# Shaping a nanobody against a VRR-NUC domain-containing protein

The starting design was a 122-residue nanobody that sat against its target, a VRR-NUC domain-containing protein, using all three CDR loops. All structures and binding effects described here were computed, not measured.

Target sequence: MGSTLMTKEGRVQKYAKDRFEALGGLVRKLSYEGRSGAPDLLVILPGGIVWFVEVKKDENTKPDPHQLREHERMRKRGANVFVVGSFKQVDDLIASYYS

Starting nanobody: EVQLQASGGGLVQAGGSLRLSCAASGSINYINIAAWYRQSPGKERELVAKSSGATTIYADSVKGRFTISNDAAKNTVDLQMNSLKPEDTAVYYCNAYIEVLVRGVVSDENVWGQGTQVTVSS

Backbone model:
Amino acid sequence: MGSTLMTKEGRVQKYAKDRFEALGGLVRKLSYEGRSGAPDLLVILPGGIVWFVEVKKDENTKPDPHQLREHERMRKRGANVFVVGSFKQVDDLIASYYS
Amino acid sequence: EVQLQASGGGLVQAGGSLRLSCAASGSINYINIAAWYRQSPGKERELVAKSSGATTIYADSVKGRFTISNDAAKNTVDLQMNSLKPEDTAVYYCNAYIEVLVRGVVSDENVWGQGTQVTVSS
């Protein structure tokens, strides 16, 4: 468990990291050098599966337009780009992918 | 609200082909994960095919015969079923994990479509 002083977004990110690691995932924070819009997490799962995961403060947080455009560009090339803002959304993502 | 509509089922002779289509409607930004499941009477629902990004997964019983395809521009997920066998007889359901964009808010929803009957005769 991380720090007890984490923000709400930090709690969702930690939860996501823990759940993805439980799947055998390697989880890394992602940033672009000199460019905006990178998803928060790079996740590499068994079988060479790659997820890019954006973590919102909560389910009602509006994403940055630059992020939305970058998600579109990544998806156009076949990338898995997911957006989560709650523990439930993390669980739903995993269930949808692996069930 | 987001809805999925499955279509394309019917009666076909063994060895024949069918194409199922799953159309998503509503405030859809992107279909992240799409799947086809099937259920025969007295059996549990089973995964047939799943697509996410460039990755596809097929049940062993349909590999080489069925192909899942995702058309993001049309918000459809199709299942091309070739070399059909009587054991493929089932109700087929589409399922999708969909990114919904309403008034600038992005949220993901897991949605099921109504089933479409596929019957393969000898």

Numbering ran sequentially along each chain, not by an antibody scheme. CDR1 lay against target Arg75, Phe82 and the C-terminal helix. CDR2 reached from target Gly78 and Asn80 to the end of the chain, while CDR3 stretched from that last helix to target Lys56 and Pro63.

## CDR1 and the target's helices

The first mutant, Y30R, was strongly disfavored by the calculation. Binder Tyr30 had rested against target Arg75, and with arginine in its place, no reliable binding arrangement emerged.

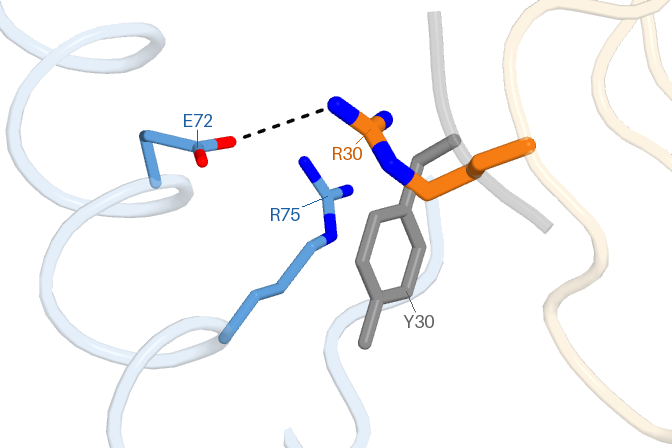
Y30R near target Glu72 and Arg75, with the old side chain gray, the new one orange and target residues blue. Each close-up shows one of several predicted models, with close polar atoms joined by dashes; only those that persist from model to model count as bonds in the text.

Y30E also came out far behind the start in the prediction. Glutamate might have paired with target Arg75, yet the nanobody's placement was uncertain. Since both charges fared poorly, the likelier problem was losing the aromatic ring, which can stack against arginine.

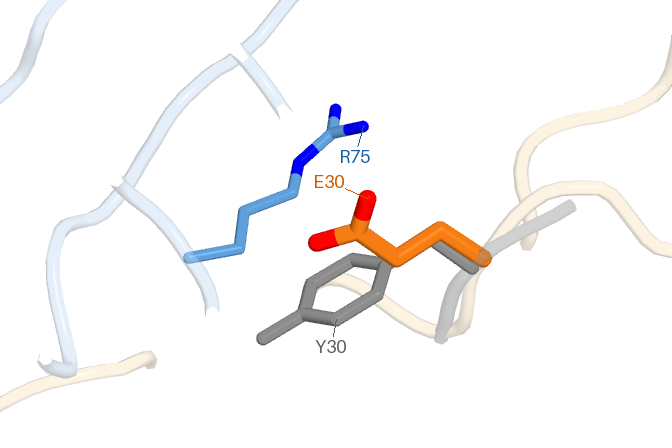
Y30E, overlaid on the earlier pose, beside target Arg75.

S52K+Y97K+N110T underperformed badly in silico. Binder Ser52 had hydrogen-bonded to target Asn80, and binder Asn110 to target Ser96, while the binder's Tyr97 had covered target Asp92, Leu93 and Ser96. The mutant gave no dependable complex, and no single swap could be blamed.

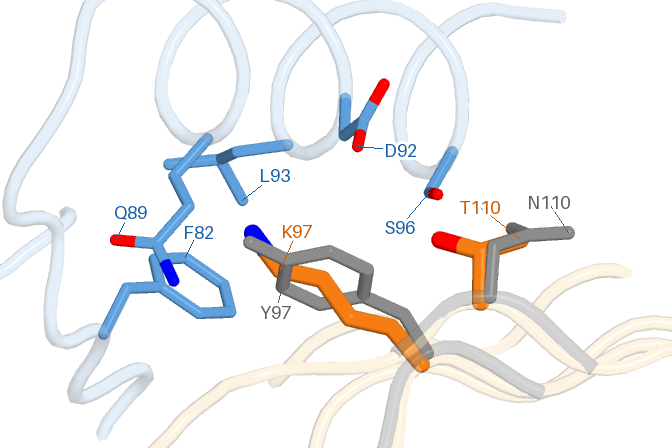
Y97K and N110T, overlaid on the earlier pose, near target Phe82, Asp92, Leu93 and Ser96.

## Around CDR2

With I57R, the modelled interface improved, and this became the best design so far. Binder Ile57 had made no lasting contact, whereas arginine hydrogen-bonded to the backbone of target Tyr97. A long, positive donor plausibly suited the exposed carbonyls at the helix end.

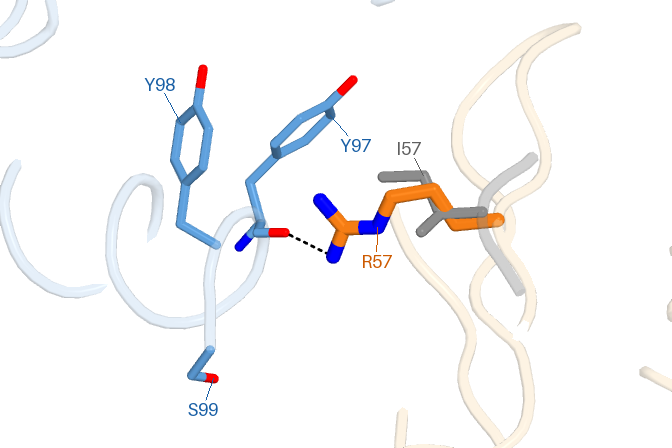
I57R beside target Tyr97, Tyr98 and Ser99.

Adding A54V made the modelled interaction weaker, so it was set aside. Valine still touched target Gly78, but the backbone-to-backbone hydrogen bond with that residue disappeared. In this setting, the branched side chain may have nudged the loop.

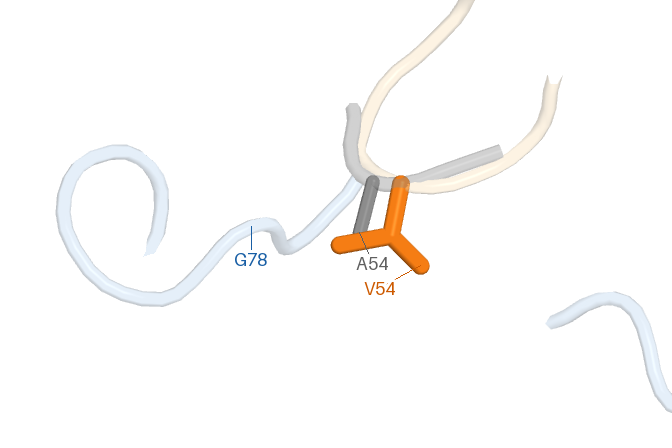
A54V beside target Gly78.

S52A left the prediction about level and was not kept. Alanine gave up the hydrogen bond to target Asn80 but stayed against target Tyr97, suggesting that the serine hydroxyl was dispensable.

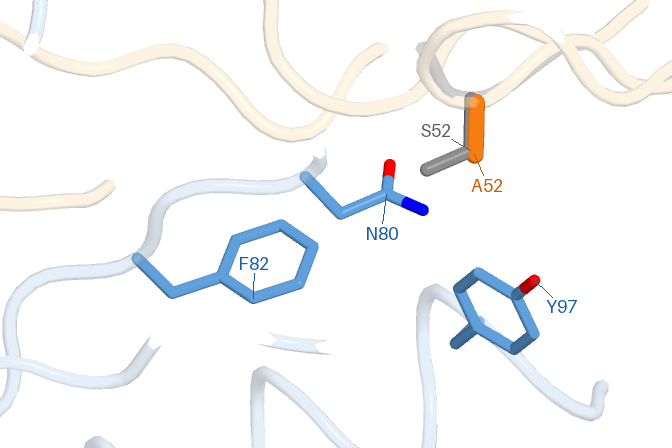
S52A among target Asn80, Phe82 and Tyr97.

The calculation heavily disfavored S52D+G104S+S107N, and the pose was unresolved. In CDR3, Gly104 had only grazed target Lys62 and Pro63, and Ser107 target Gln89. A charge at binder position 52, beside the target's aromatic rings, was a plausible cause, though it was never tested alone.

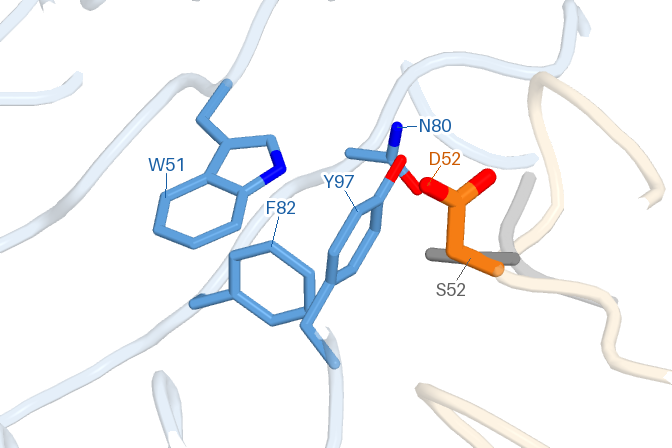
S52D, overlaid on the earlier pose, among target Trp51, Asn80, Phe82 and Tyr97.

R103E+V106D+N110L, all in CDR3, fell far behind in the prediction, with no trustworthy complex. Binder Arg103 had merely brushed target Lys62, but binder Val106 had nestled against target Pro63 and Val83, an unlikely home for aspartate. Leucine also could not replace the asparagine side chain as a hydrogen-bond partner for target Ser96. The effects could not be separated.

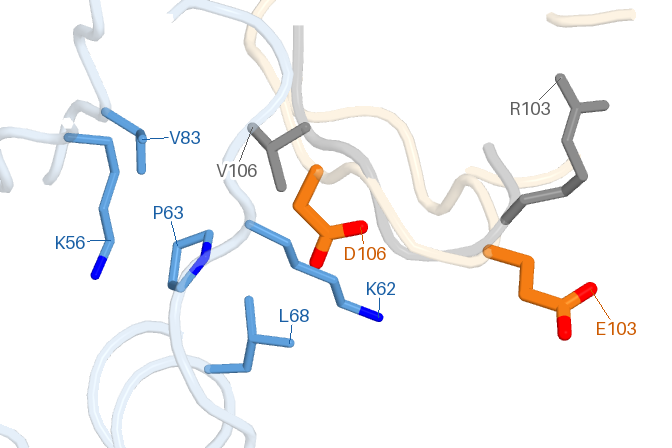
V106D and R103E near target Lys56, Lys62, Pro63, Leu68 and Val83.

S52G underperformed severely in silico and left the docking uncertain. Because alanine had been tolerated, losing the bond to target Asn80 seemed an insufficient explanation. Glycine probably loosened CDR2 or removed the last side-chain carbon supporting target Tyr97.

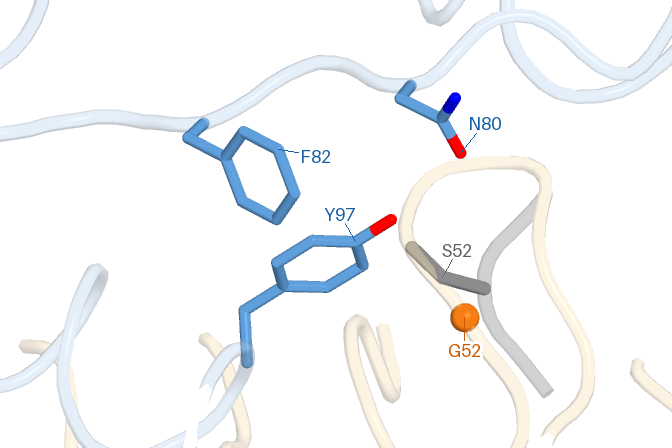
S52G near target Asn80, Phe82 and Tyr97.

The modelled interface deteriorated sharply with G53N. The backbone of binder Gly53 had bonded to target Asn80. Asparagine instead touched target Gly78 and bonded to the backbone of target Ala79, while binder Ala54 lost its backbone bond to Gly78. The turn apparently depended on glycine's small size or flexibility.

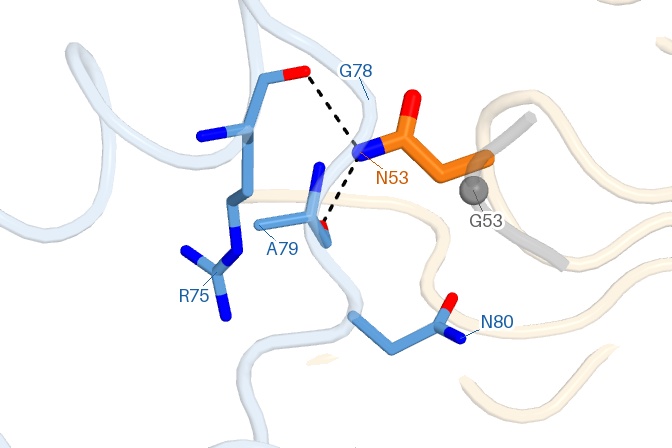
G53N beside target Arg75, Gly78, Ala79 and Asn80.

S52A+A54V+T55N came out ahead in the prediction, and all three swaps joined I57R in the best design so far. Binder Thr55 had scarcely reached target Tyr97, but Asn55 bonded to target Asn80, the partner that Ala52 gave up. Binder Val54 now kept its backbone bond to target Gly78, and binder Arg57 gained a bond to the backbone of target Ser99. Neither S52A nor A54V had helped alone, which pointed to T55N or to the combination.

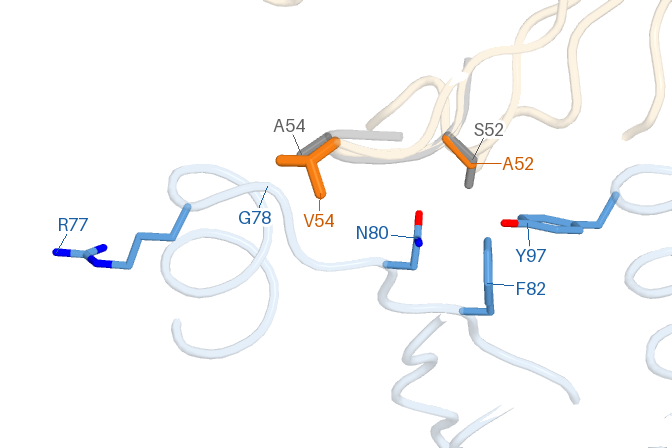
S52A and A54V near target Arg77, Gly78, Asn80, Phe82 and Tyr97.

## Charged positions in CDR2 and CDR3

E99S made the modelled interaction much weaker. Binder Glu99 in CDR3 had formed a salt bridge with target Arg75, whereas serine found no steady partner. Among other shifts, binder Asn32 lost its hydrogen bond to Arg75 and binder Tyr30 gained one, apparently a poor substitute for the charge pair.

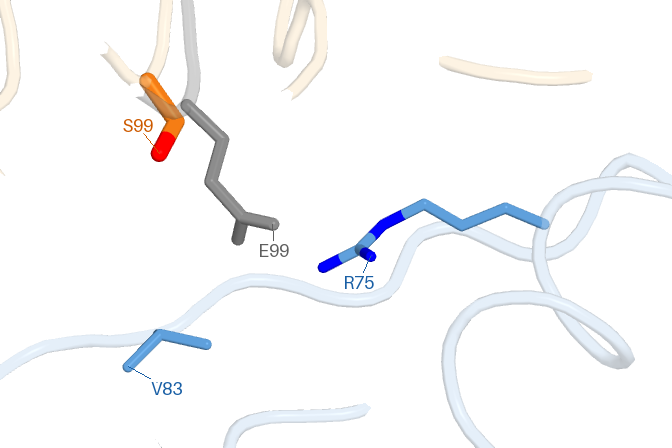
E99S near target Arg75 and Val83.

K50M was likewise strongly disfavored by the calculation, which produced no convincing pose. Binder Lys50 in CDR2 had bonded to the backbone of target Ser96, Tyr97 and Ser99. Methionine offered similar length but lacked the charged amine that probably anchored this end of the target.

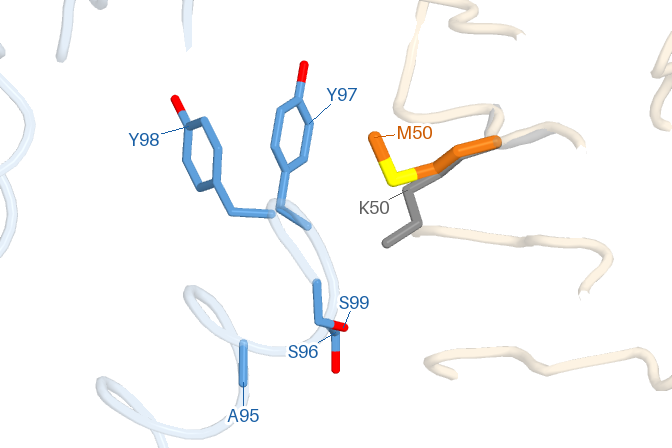
K50M, overlaid on the earlier pose, beside target Ala95 through Ser99.

D108N outperformed the best design so far in silico and was carried forward. Binder Asp108 in CDR3 had only skimmed target Val83 and Gln89, while asparagine hydrogen-bonded to the Val83 backbone. The amide, similar in size but neutral and able to donate a hydrogen bond, likely suited this strand better.

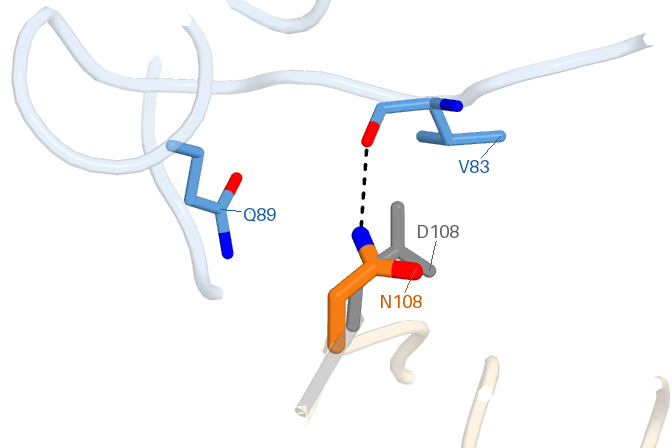
D108N beside target Val83 and Gln89.

## The target's aromatic patch and the CDR3 tip

With A52R+R57Q+V106I, the modelled interface deteriorated greatly. Binder Arg52 bonded to the backbone of target Tyr97, but binder positions 50 and 57 lost their bonds there, and CDR2 lost its backbone bonds to target Gly78 and Asn80. Binder Ile106 kept valine's contacts and added target Leu68, so the damage seemed to lie in CDR2.

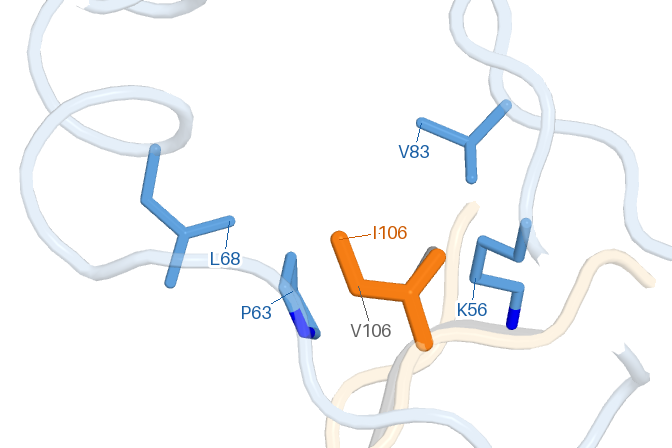
V106I among target Lys56, Pro63, Leu68 and Val83.

R103K made little difference to the prediction and was not adopted. At this CDR3 position, both side chains made only glancing contact with target Lys62.

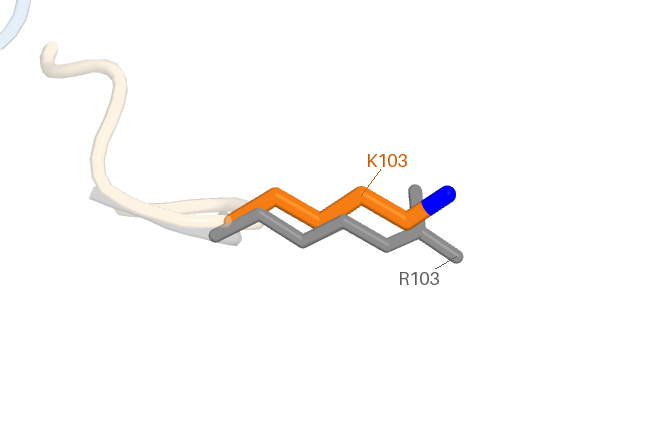
R103K, with no target residue close enough to be drawn.

A52Q finished far behind in the prediction. Alanine had touched only target Tyr97, while glutamine also reached target Trp51, Asn80 and Phe82 and hydrogen-bonded to Trp51. However, binder Val106 lost its backbone bond to target Lys56, suggesting that the added bulk shifted the nanobody.

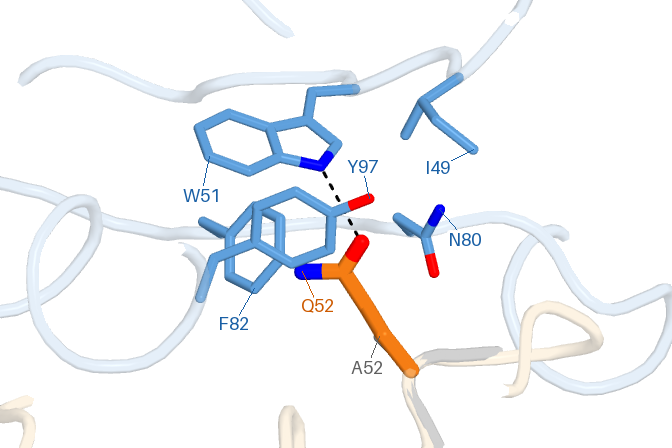
A52Q among target Ile49, Trp51, Asn80, Phe82 and Tyr97.

The modelled interaction got far weaker with I33S. Binder Ile33 in CDR1 had pressed against target Phe82, Ser96 and Tyr97, whereas serine hardly reached Ser96. Binder Tyr97 gained contact with Phe82, but binder Lys50 and Asn110 lost bonds to target Ser99 and Ser96, respectively. Hydrophobic filling here probably supported the surrounding polar contacts.

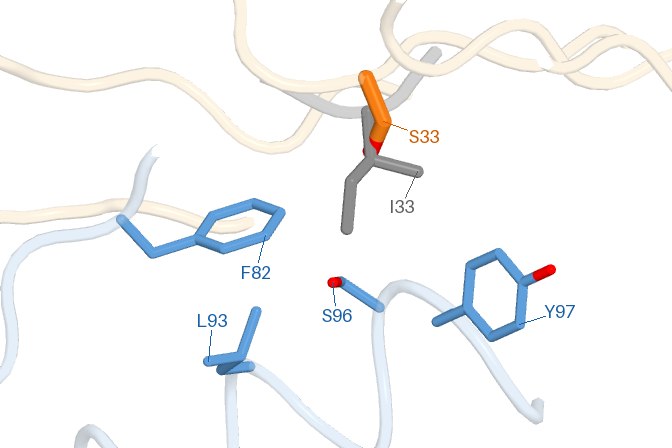
I33S near target Phe82, Leu93, Ser96 and Tyr97.

A52L underperformed by a wide margin in silico. Leucine added contacts with target Trp51, Asn80 and Phe82, but binder Gly53 and Val54 lost their backbone bonds to target Asn80 and Gly78. Even a hydrophobic side chain seemed to pry CDR2 away when it was too large.

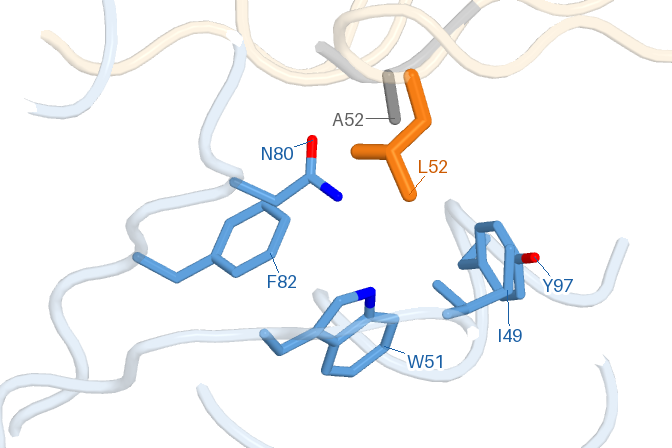
A52L among target Ile49, Trp51, Asn80, Phe82 and Tyr97.

## The whole interface

The best design overall carried S52A+A54V+T55N+I57R+D108N. It came out far ahead of the start in the prediction, with a confidently modelled interface. Binder Asn55 was no longer among its steady contacts, so that residue's role remained uncertain.

Final nanobody: EVQLQASGGGLVQAGGSLRLSCAASGSINYINIAAWYRQSPGKERELVAKSAGVNTRYADSVKGRFTISNDAAKNTVDLQMNSLKPEDTAVYYCNAYIEVLVRGVVSNENVWGQGTQVTVSS

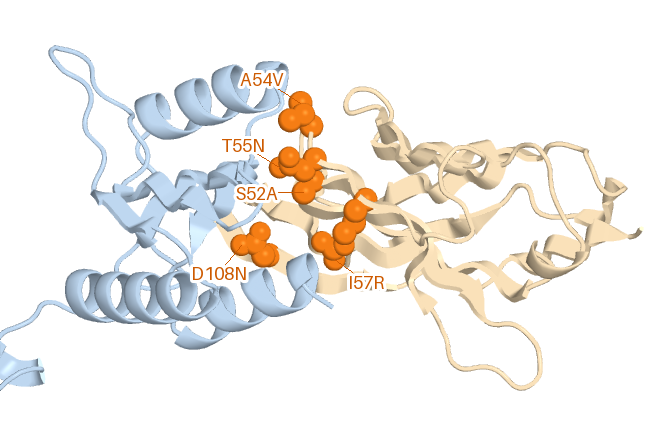
The final complex, with the target pale blue, the binder pale orange and side chains that differ from the start as orange spheres.

The predictions favored a binder with hydrophobic side chains at Ile33, against target Phe82 and Tyr97, and probably at Val106, against target Pro63 and Val83. They favored meeting target Arg75 with an aromatic Tyr30 and an acidic Glu99. They also rewarded hydrogen-bond donors facing the target's backbone: binder Lys50 and Arg57 at the C-terminal end, and binder Asn108 at target Val83.

In CDR2, the calculation preferred alanine or serine at position 52 and glycine at 53, preserving the loop's backbone bonds to target Gly78 and Asn80. The swaps to avoid were bulk or glycine at binder position 52, a charge at 30, a small polar residue at 33, and loss of charge at 50 or 99. Extra side-chain contacts did not pay in the models when they displaced existing backbone hydrogen bonds.